Our target is a DUF3467 domain-containing protein from Methanosarcinales.

The target sequence, which may be one domain of the protein: MDKENKTEQTAEKVKRIDFTFYSNLAMVSCSDSDFFIDFMQGPPEGDALSTARIFMAPEHAKRVLKALEKVITEFEERKQVQEE

The starting nanobody, numbered sequentially along its chain: QVQLVESGGGLVRTGGSLRLSCAASGSSSSNRLYKWYRQAPGLQREWIATILPFDPPDYASSVEGRFTGSRENEETVYLYLNNLEPEDTAVYYCEVYVNRDNRNYWGQGTQVTVSS

The predicted pose of the binder on its target:
């Protein structure tokens, strides 16, 4: 029961995952009103084999940045403990 | 629109070195992906290096250990050519991918000629 906010949930919901994508390169850009990330996959010598572009409003991009930082920080801390 | 200008080519003796530069115009709040290619007369264009935004560059095996790529900033990248051989004689091209445009841009190329 990890509901991230201690809220109890009694019904199981099946979440829809519309697509799954492995990425080995990301490119970030913004315009006047949007941020977007291209998650790319491909060999270094060629064009990307596939690209997924995700558009976000600026405030959402800020939240994504903070979420990634938090999870990466926790990952690195656990990695250090395991190596001792 | 992005304009690309390669420079730094020239005539050099076997065993010599050159530094190629690639300068891209235009402004962007984005990462840019740079690649170096070369083309000798009558041959297909050959990929030789990819200058990644955050990782070390990738190189073709034909230039491994002799060529080094670097990034000064999002507008300028370099390719250091060391221990040059006559087989390295080619026109060297820089390519930039600008994801905002979903386009690749190419320069006019810079000639490298290695004499024996």
């Amino acid at each position: 029961m990890d509901k991230e906010n201690k809220t109890e949930q009694t019904a199981e919901k099946v979440k829809r995952i519309d697509f799954t994508f492995y990425s080995n390169l990301a490119m970030v850009s913004c315009s006047d009103s949007d941020f977007f990330i291209d998650f790319m996959q491909g060999p270094p010598e060629g064009d990307a084999l596939s690209t997924a572009r995700i558009f976000m409003a600026p405030e959402h991009a800020k939240r994504v940045l903070k979420a990634l930082e938090k999870v990466i920080t926790e990952f690195e801390e656990r990695k250090q403990v395991q190596e001792e | 629109q992005v304009q690309l200008v390669e420079s730094g080519g020239g005539l050099v003796r076997t065993g010599g070195s050159l530094r190629l530069s690639c300068a891209a115009s235009g402004s962007s709040s984005s990462n840019r992906l740079y690649k170096w290619y070369r083309q000798a007369p009558g041959l297909q264009r050959e990929w030789i290096a990819t200058i990644l935004p955050f990782d070390p560059p990738d190189y073709a095996s034909s230039v491994e250990g002799r060529f080094t790529g670097s990034r000064e900033n999002e507008e300028t990248v370099y390719l250091y050519l060391n221990n040059l051989e006559p087989e390295d004689t080619a026109v060297y091209y820089c390519e930039v991918y600008v994801n905002r445009d979903n386009r690749n841009y190419w320069g006019q190329g810079t000639q490298v000629t290695v004499s024996s």

Every structure here is computed, and the effect of each substitution is inferred from predictions, with nothing measured.

## Step 1: L33R/N99D

We begin with L33R/N99D, and computed binding goes down. In the starting design, L33 in CDR1 rests against target L25 and M27. N99 in CDR3 packs on M27 and hydrogen-bonds to several target residues, including D38. The variant cannot be placed reliably, perhaps because arginine brings charge to a hydrophobic patch, or because aspartate repels D38. The starting design remains our template, the best so far.

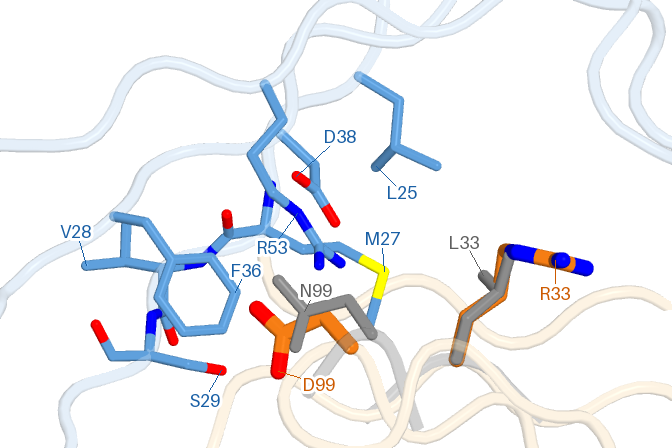
L33R/N99D overlaid on the template's pose near target L25, M27 and D38, with old side chains gray, new ones orange and target residues blue. Dashes in these pictures mark polar contacts in a single prediction; the text follows the consensus of the predictions, so the two can differ.

## Step 2: S29Y/R32K

S29Y/R32K, both in CDR1, ranks better. The binder's S29 only grazes the target, whereas Y29 packs on target C30 and forms a backbone-to-backbone hydrogen bond with it. Position 32 hardly reaches target M27 with either side chain. A firmer hold on this target strand is the likely explanation, though the substitutions are not tested separately. Both enter the template.

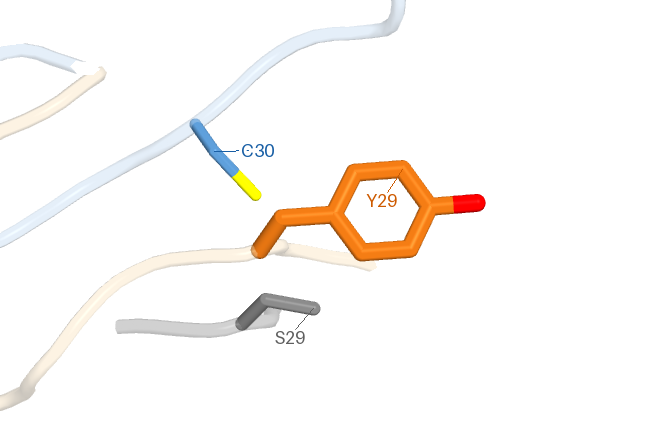
S29Y beside target C30.

## Step 3: Y97M/R100W

In CDR3, Y97M/R100W is expected to reduce affinity sharply. The template's Y97 lies against target M27, while R100 packs on target S31 and F36 and hydrogen-bonds to the backbone of C30. No dependable pose emerges for the variant. Losing the tyrosine ring or the arginine's long, polar reach could each be responsible.

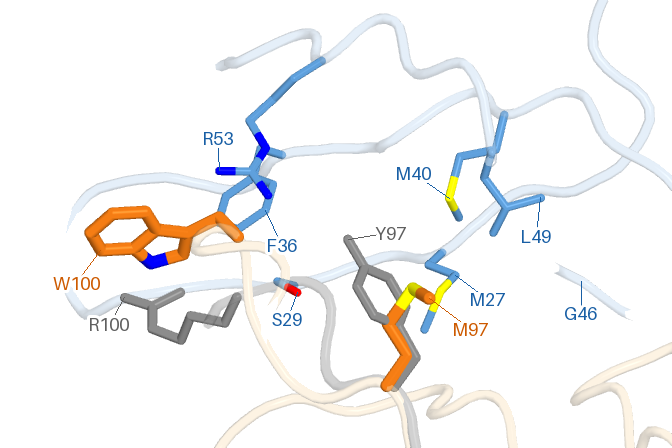
Y97M/R100W overlaid on the template's pose near target M27, F36 and M40.

## Step 4: S30T/N31S

With S30T/N31S in CDR1, computed binding goes up. T30 keeps the hydrogen bond to target S29 and now packs against it too, plausibly through its extra methyl group. The binder's S31 does what asparagine did, touching target M27 and V28 and bonding to the V28 backbone through both main chain and side chain. Elsewhere, binder F54 gains contact with target A26, while L33 and K35 lose contacts. We carry both substitutions forward.

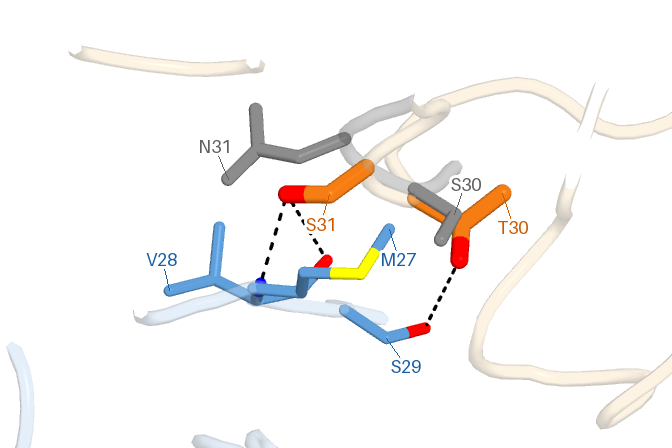
S30T/N31S along target M27, V28 and S29.

## Step 5: L33E/D58H

L33E/D58H ranks far worse. In CDR2, H58 packs on target P44, which aspartate only brushed. E33, like the leucine in this template, makes little contact, but it puts a charge near hydrophobic target M27, which may be costly. Binder R100 also loses the salt bridge it makes to target D34 in the template. We keep neither substitution.

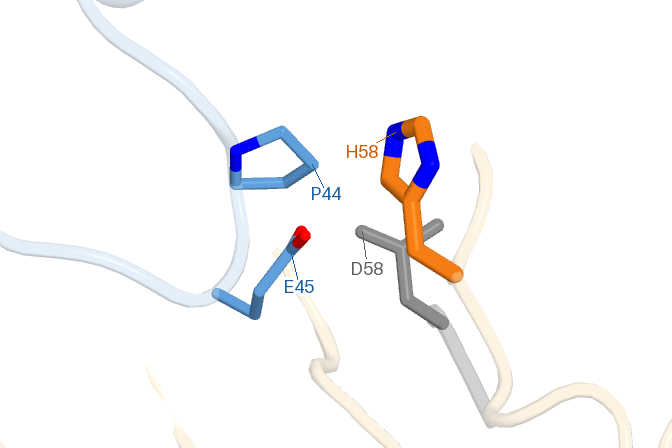
D58H next to target P44 and E45.

## Step 6: N99L/R100N

Computed binding falls steeply with N99L/R100N, and the binder's position becomes uncertain. In the template, N99 hydrogen-bonds to target D38 and, through its backbone, to R53. R100 bonds to target S29, packs on F36 and pairs with D34. Leucine has no side-chain hydrogen bonds to offer, and asparagine is short and uncharged, so CDR3 probably loses much of its polar grip.

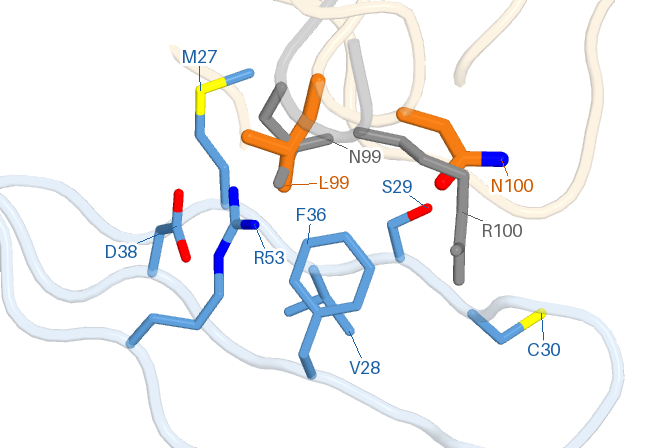
N99L/R100N near target S29, F36, D38 and R53.

## Step 7: S31M/K32V

Back in CDR1, S31M/K32V is expected to hurt badly. The prediction finds no convincing placement. Methionine cannot reproduce the bond from the binder's S31 hydroxyl to the target's V28 backbone. K32 scarcely touches the target, so any effect of valine might come through the shape of the loop.

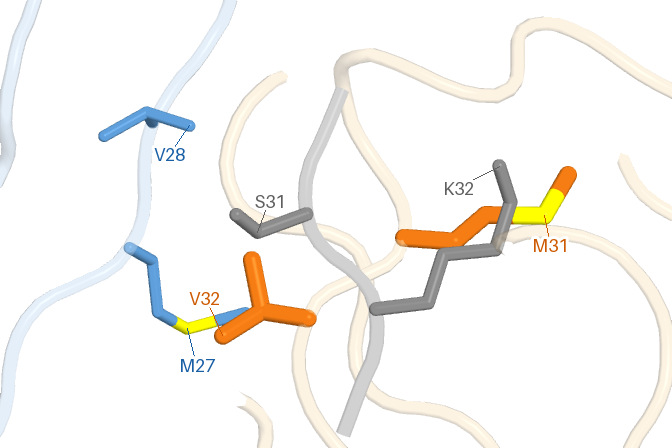
S31M/K32V overlaid on the template's pose by target M27 and V28.

## Step 8: S31Y/D58P

S31Y/D58P also ranks far below the template, again without a reliable pose. Tyrosine has a hydroxyl, but at the end of a large ring, probably too far out to bond to target V28 as serine does. Proline replaces an aspartate that only skims target P44 and E45, and it could distort the CDR2 backbone.

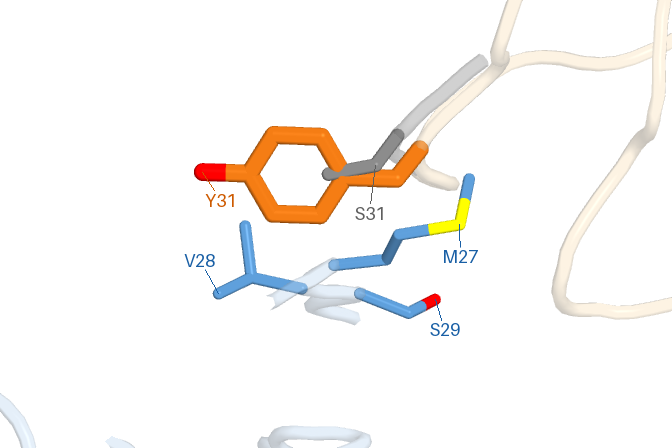
S31Y overlaid on the template's pose by target M27, V28 and S29.

## Step 9: D58M/N99Y

For D58M/N99Y, we expect a large loss of affinity. With no trustworthy pose, we can reason only from the template. There, D58 contributes little direct contact, while N99 fits against target M27, D38 and R53. A bulky ring in that polar site is the likelier problem, although methionine may contribute.

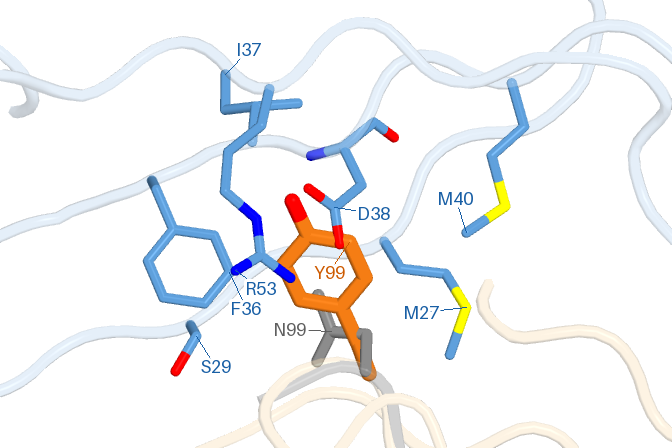
N99Y overlaid on the template's pose near target M27, D38 and R53.

## Step 10: S31Q/K32R

S31Q/K32R lowers computed binding. Q31 preserves serine's contacts with target M27 and V28, hydrogen bonds included, and R32 stays at the margin. The changes lie elsewhere: binder T30, P53 and F54 lose packing, while L33, K35 and T50 gain contacts. Perhaps the longer glutamine shifts how the binder sits, but this exchange does not clearly explain the decline.

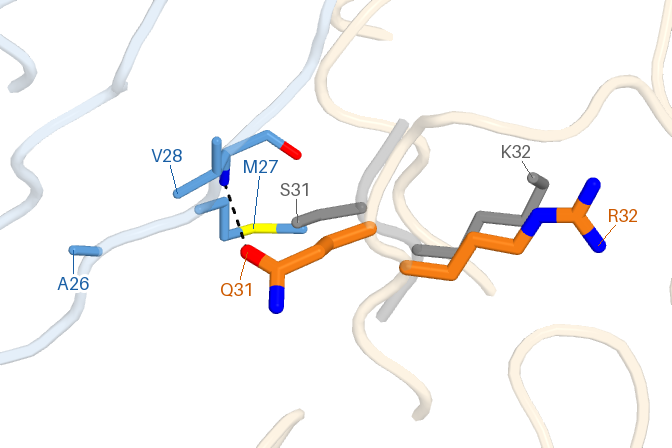
S31Q/K32R beside target A26, M27 and V28.

## Step 11: Y29L/S31V

Y29L/S31V ranks much worse, and its binding position is unresolved. Leucine removes the ring that lies on target C30. Valine, though small, lacks the hydroxyl that bonds to target V28. Either could loosen the pairing of CDR1 with the target strand.

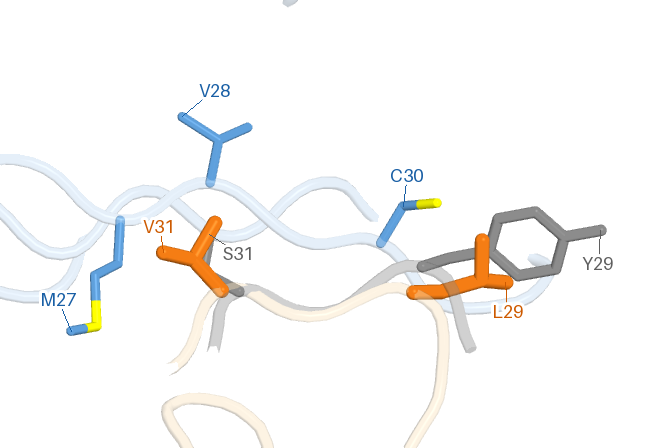
Y29L/S31V along target M27, V28 and C30.

## Step 12: Y97M/R100F

With Y97M/R100F, computed binding drops a long way, and no clear pose survives. Phenylalanine might pack on target F36, but it cannot replace arginine's bonds to target S29 and D34. As in step 3, Y97M also removes a ring from target M27, so we cannot assign the loss to one position.

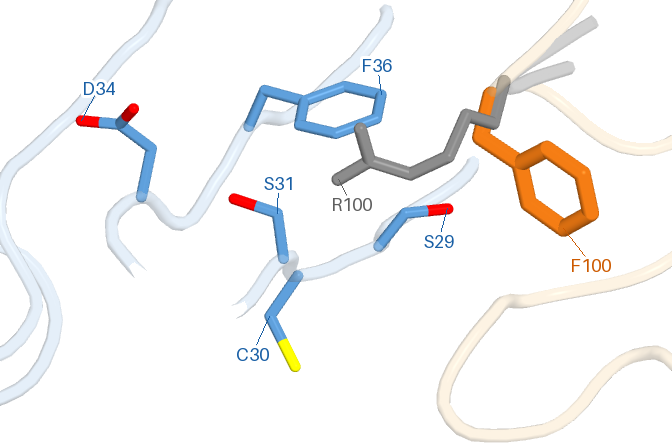
R100F among target S29, D34 and F36.

## Step 13: N99S/R100N

N99S/R100N is expected to hurt considerably. This time we have a pose, and S99 retains the contacts with target M27, D38 and R53. Only position 99 differs from step 6, suggesting that serine holds the binder in place better than leucine. N100 still touches target F36 and bonds to the C30 backbone, but the salt bridge to D34 is gone, a plausible part of the cost.

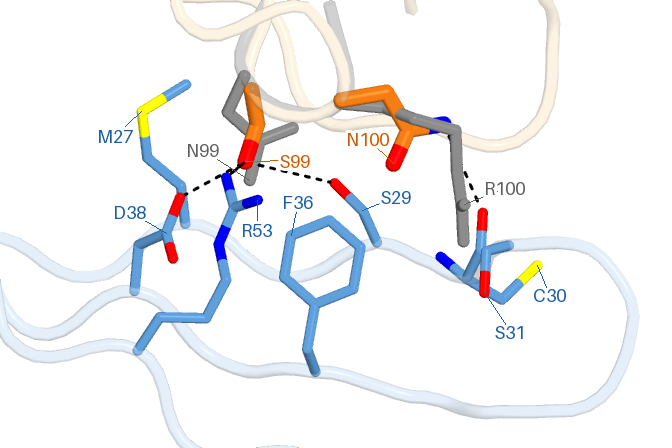
N99S/R100N near target C30, F36, D38 and R53.

## Step 14: Y29Q/S31V

Y29Q/S31V greatly reduces predicted affinity. The binder again lacks a credible placement, having given up the ring against target C30 and the hydroxyl against target V28. A polar residue at 29 does no more to rescue V31 than leucine does in step 11. That casts suspicion on the shared valine, but both variants also lose Y29.

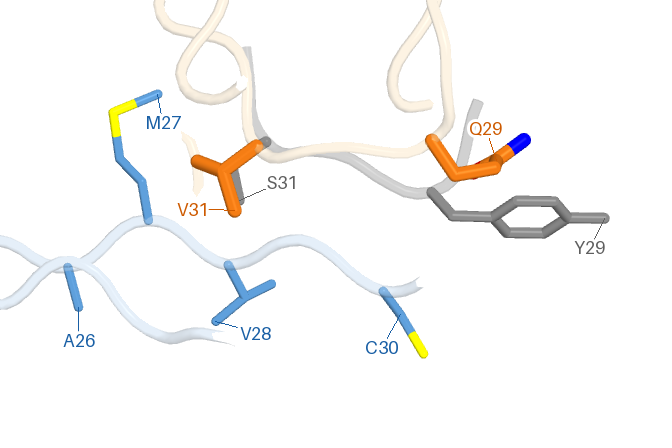
Y29Q/S31V overlaid on the template's pose by target M27, V28 and C30.

## Step 15: Y29F/T30S

The conservative pair Y29F/T30S ranks worse. F29 keeps the packing and backbone bond with target C30, so these do not need tyrosine's hydroxyl. The binder's S30, however, loses threonine's hydrogen bond and packing with target S29. Binder R100 also lets go of target S29 and D34. This fits a useful role for T30 without isolating it.

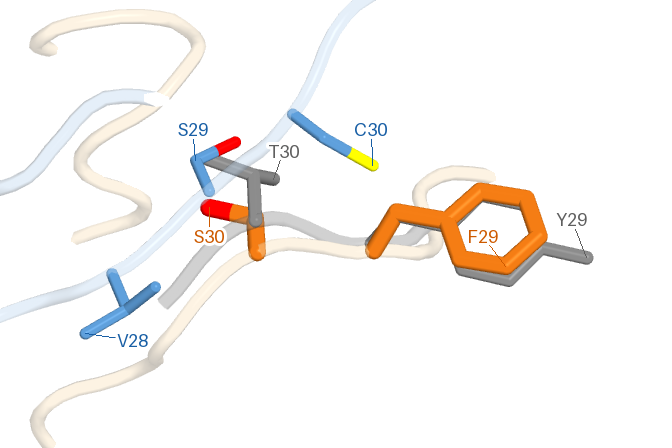
Y29F/T30S along target V28, S29 and C30.

## Step 16: D55Q/D58S

In CDR2, D55Q/D58S is expected to enhance affinity. S58 packs on target P44 and hydrogen-bonds to its backbone, where aspartate had only a glancing contact. Q55 remains peripheral, near target N24 and L25. Binder K35 now engages target G46, and L33 packs on M27 again. Removing negative charge may ease the approach to this loop, which carries the target's acidic E45 and D47. The pair joins the template.

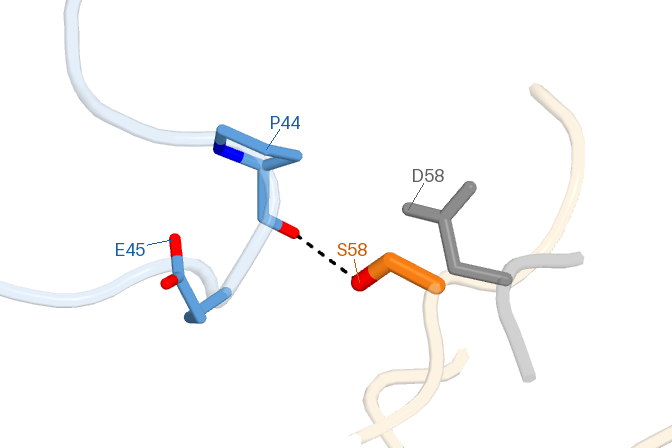
D58S next to target P44 and E45.

## Step 17: Y29R/P53V

Computed binding goes down with Y29R/P53V. R29 keeps the backbone bond to target C30, packs against it and adds a salt bridge to target D32. But in CDR2, V53 loses proline's contact with target M27, and neighboring L52 comes away from target L25. The lost packing may outweigh the new charge pair, and the template stays unchanged.

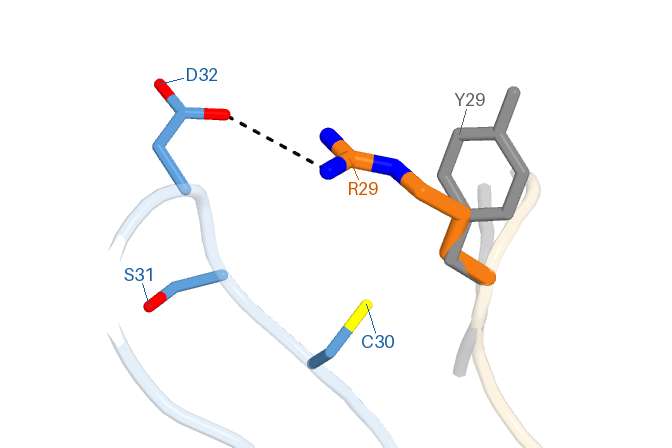
Y29R beside target C30, S31 and D32.

## Step 18: L33Y/Y97F

L33Y/Y97F ranks far worse. Both new side chains still pack on target M27, so their own contacts do not explain the drop. Binder K35 and T50, however, lose their hydrogen bonds to the backbone of target G46 and E45. The larger residue at 33, or the missing hydroxyl at 97, may unsettle the fit against that loop.

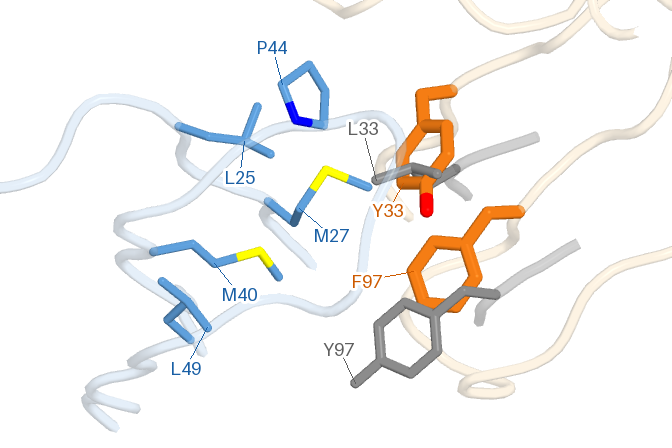
L33Y/Y97F near target L25, M27, M40 and P44.

## What this target wants

The best design comes from step 16 and carries S29Y/S30T/N31S/R32K/D55Q/D58S. It ranks far better than the start, with a moderately confident predicted interface.

Its sequence: QVQLVESGGGLVRTGGSLRLSCAASGSSYTSKLYKWYRQAPGLQREWIATILPFQPPSYASSVEGRFTGSRENEETVYLYLNNLEPEDTAVYYCEVYVNRDNRNYWGQGTQVTVSS

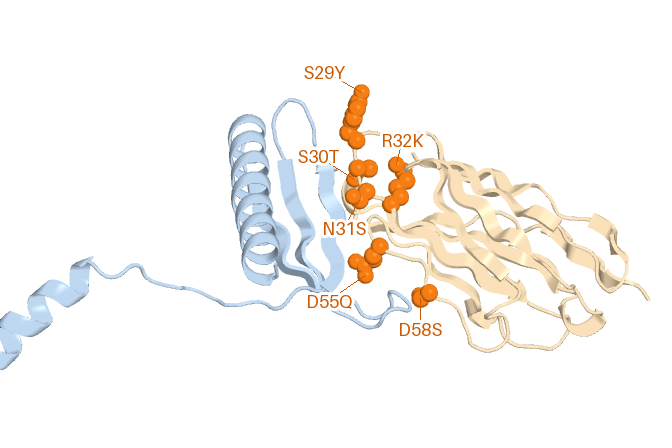
The final complex, with the target pale blue, the binder pale orange and side chains that differ from the start as orange spheres.

Because the substitutions come in pairs, our lessons about single positions remain inferences. The predictions favor a CDR1 that pairs its backbone with target V28 and C30. That goes with tyrosine at binder position 29, threonine at 30 against target S29, and a small polar residue at 31, with serine in the best design.

Around target L25, A26 and M27, they favor hydrophobic packing from binder L33, L52, P53, F54 and Y97. In CDR3, they favor a compact, neutral hydrogen-bonding residue at 99, preferably asparagine, facing target D38. Arginine at 100 can both pack on target F36 and reach D34.

At the target loop from P44 to D47, the preferred arrangement has binder S58, T50 and K35 bonding to the backbone, with W47 packed on target E45 and K35 paired with D47.

The changes to avoid, on these predictions, are hydrophobic or aromatic side chains at binder positions 31 and 99, charge or extra bulk at 33, and the loss of P53, Y97 or R100.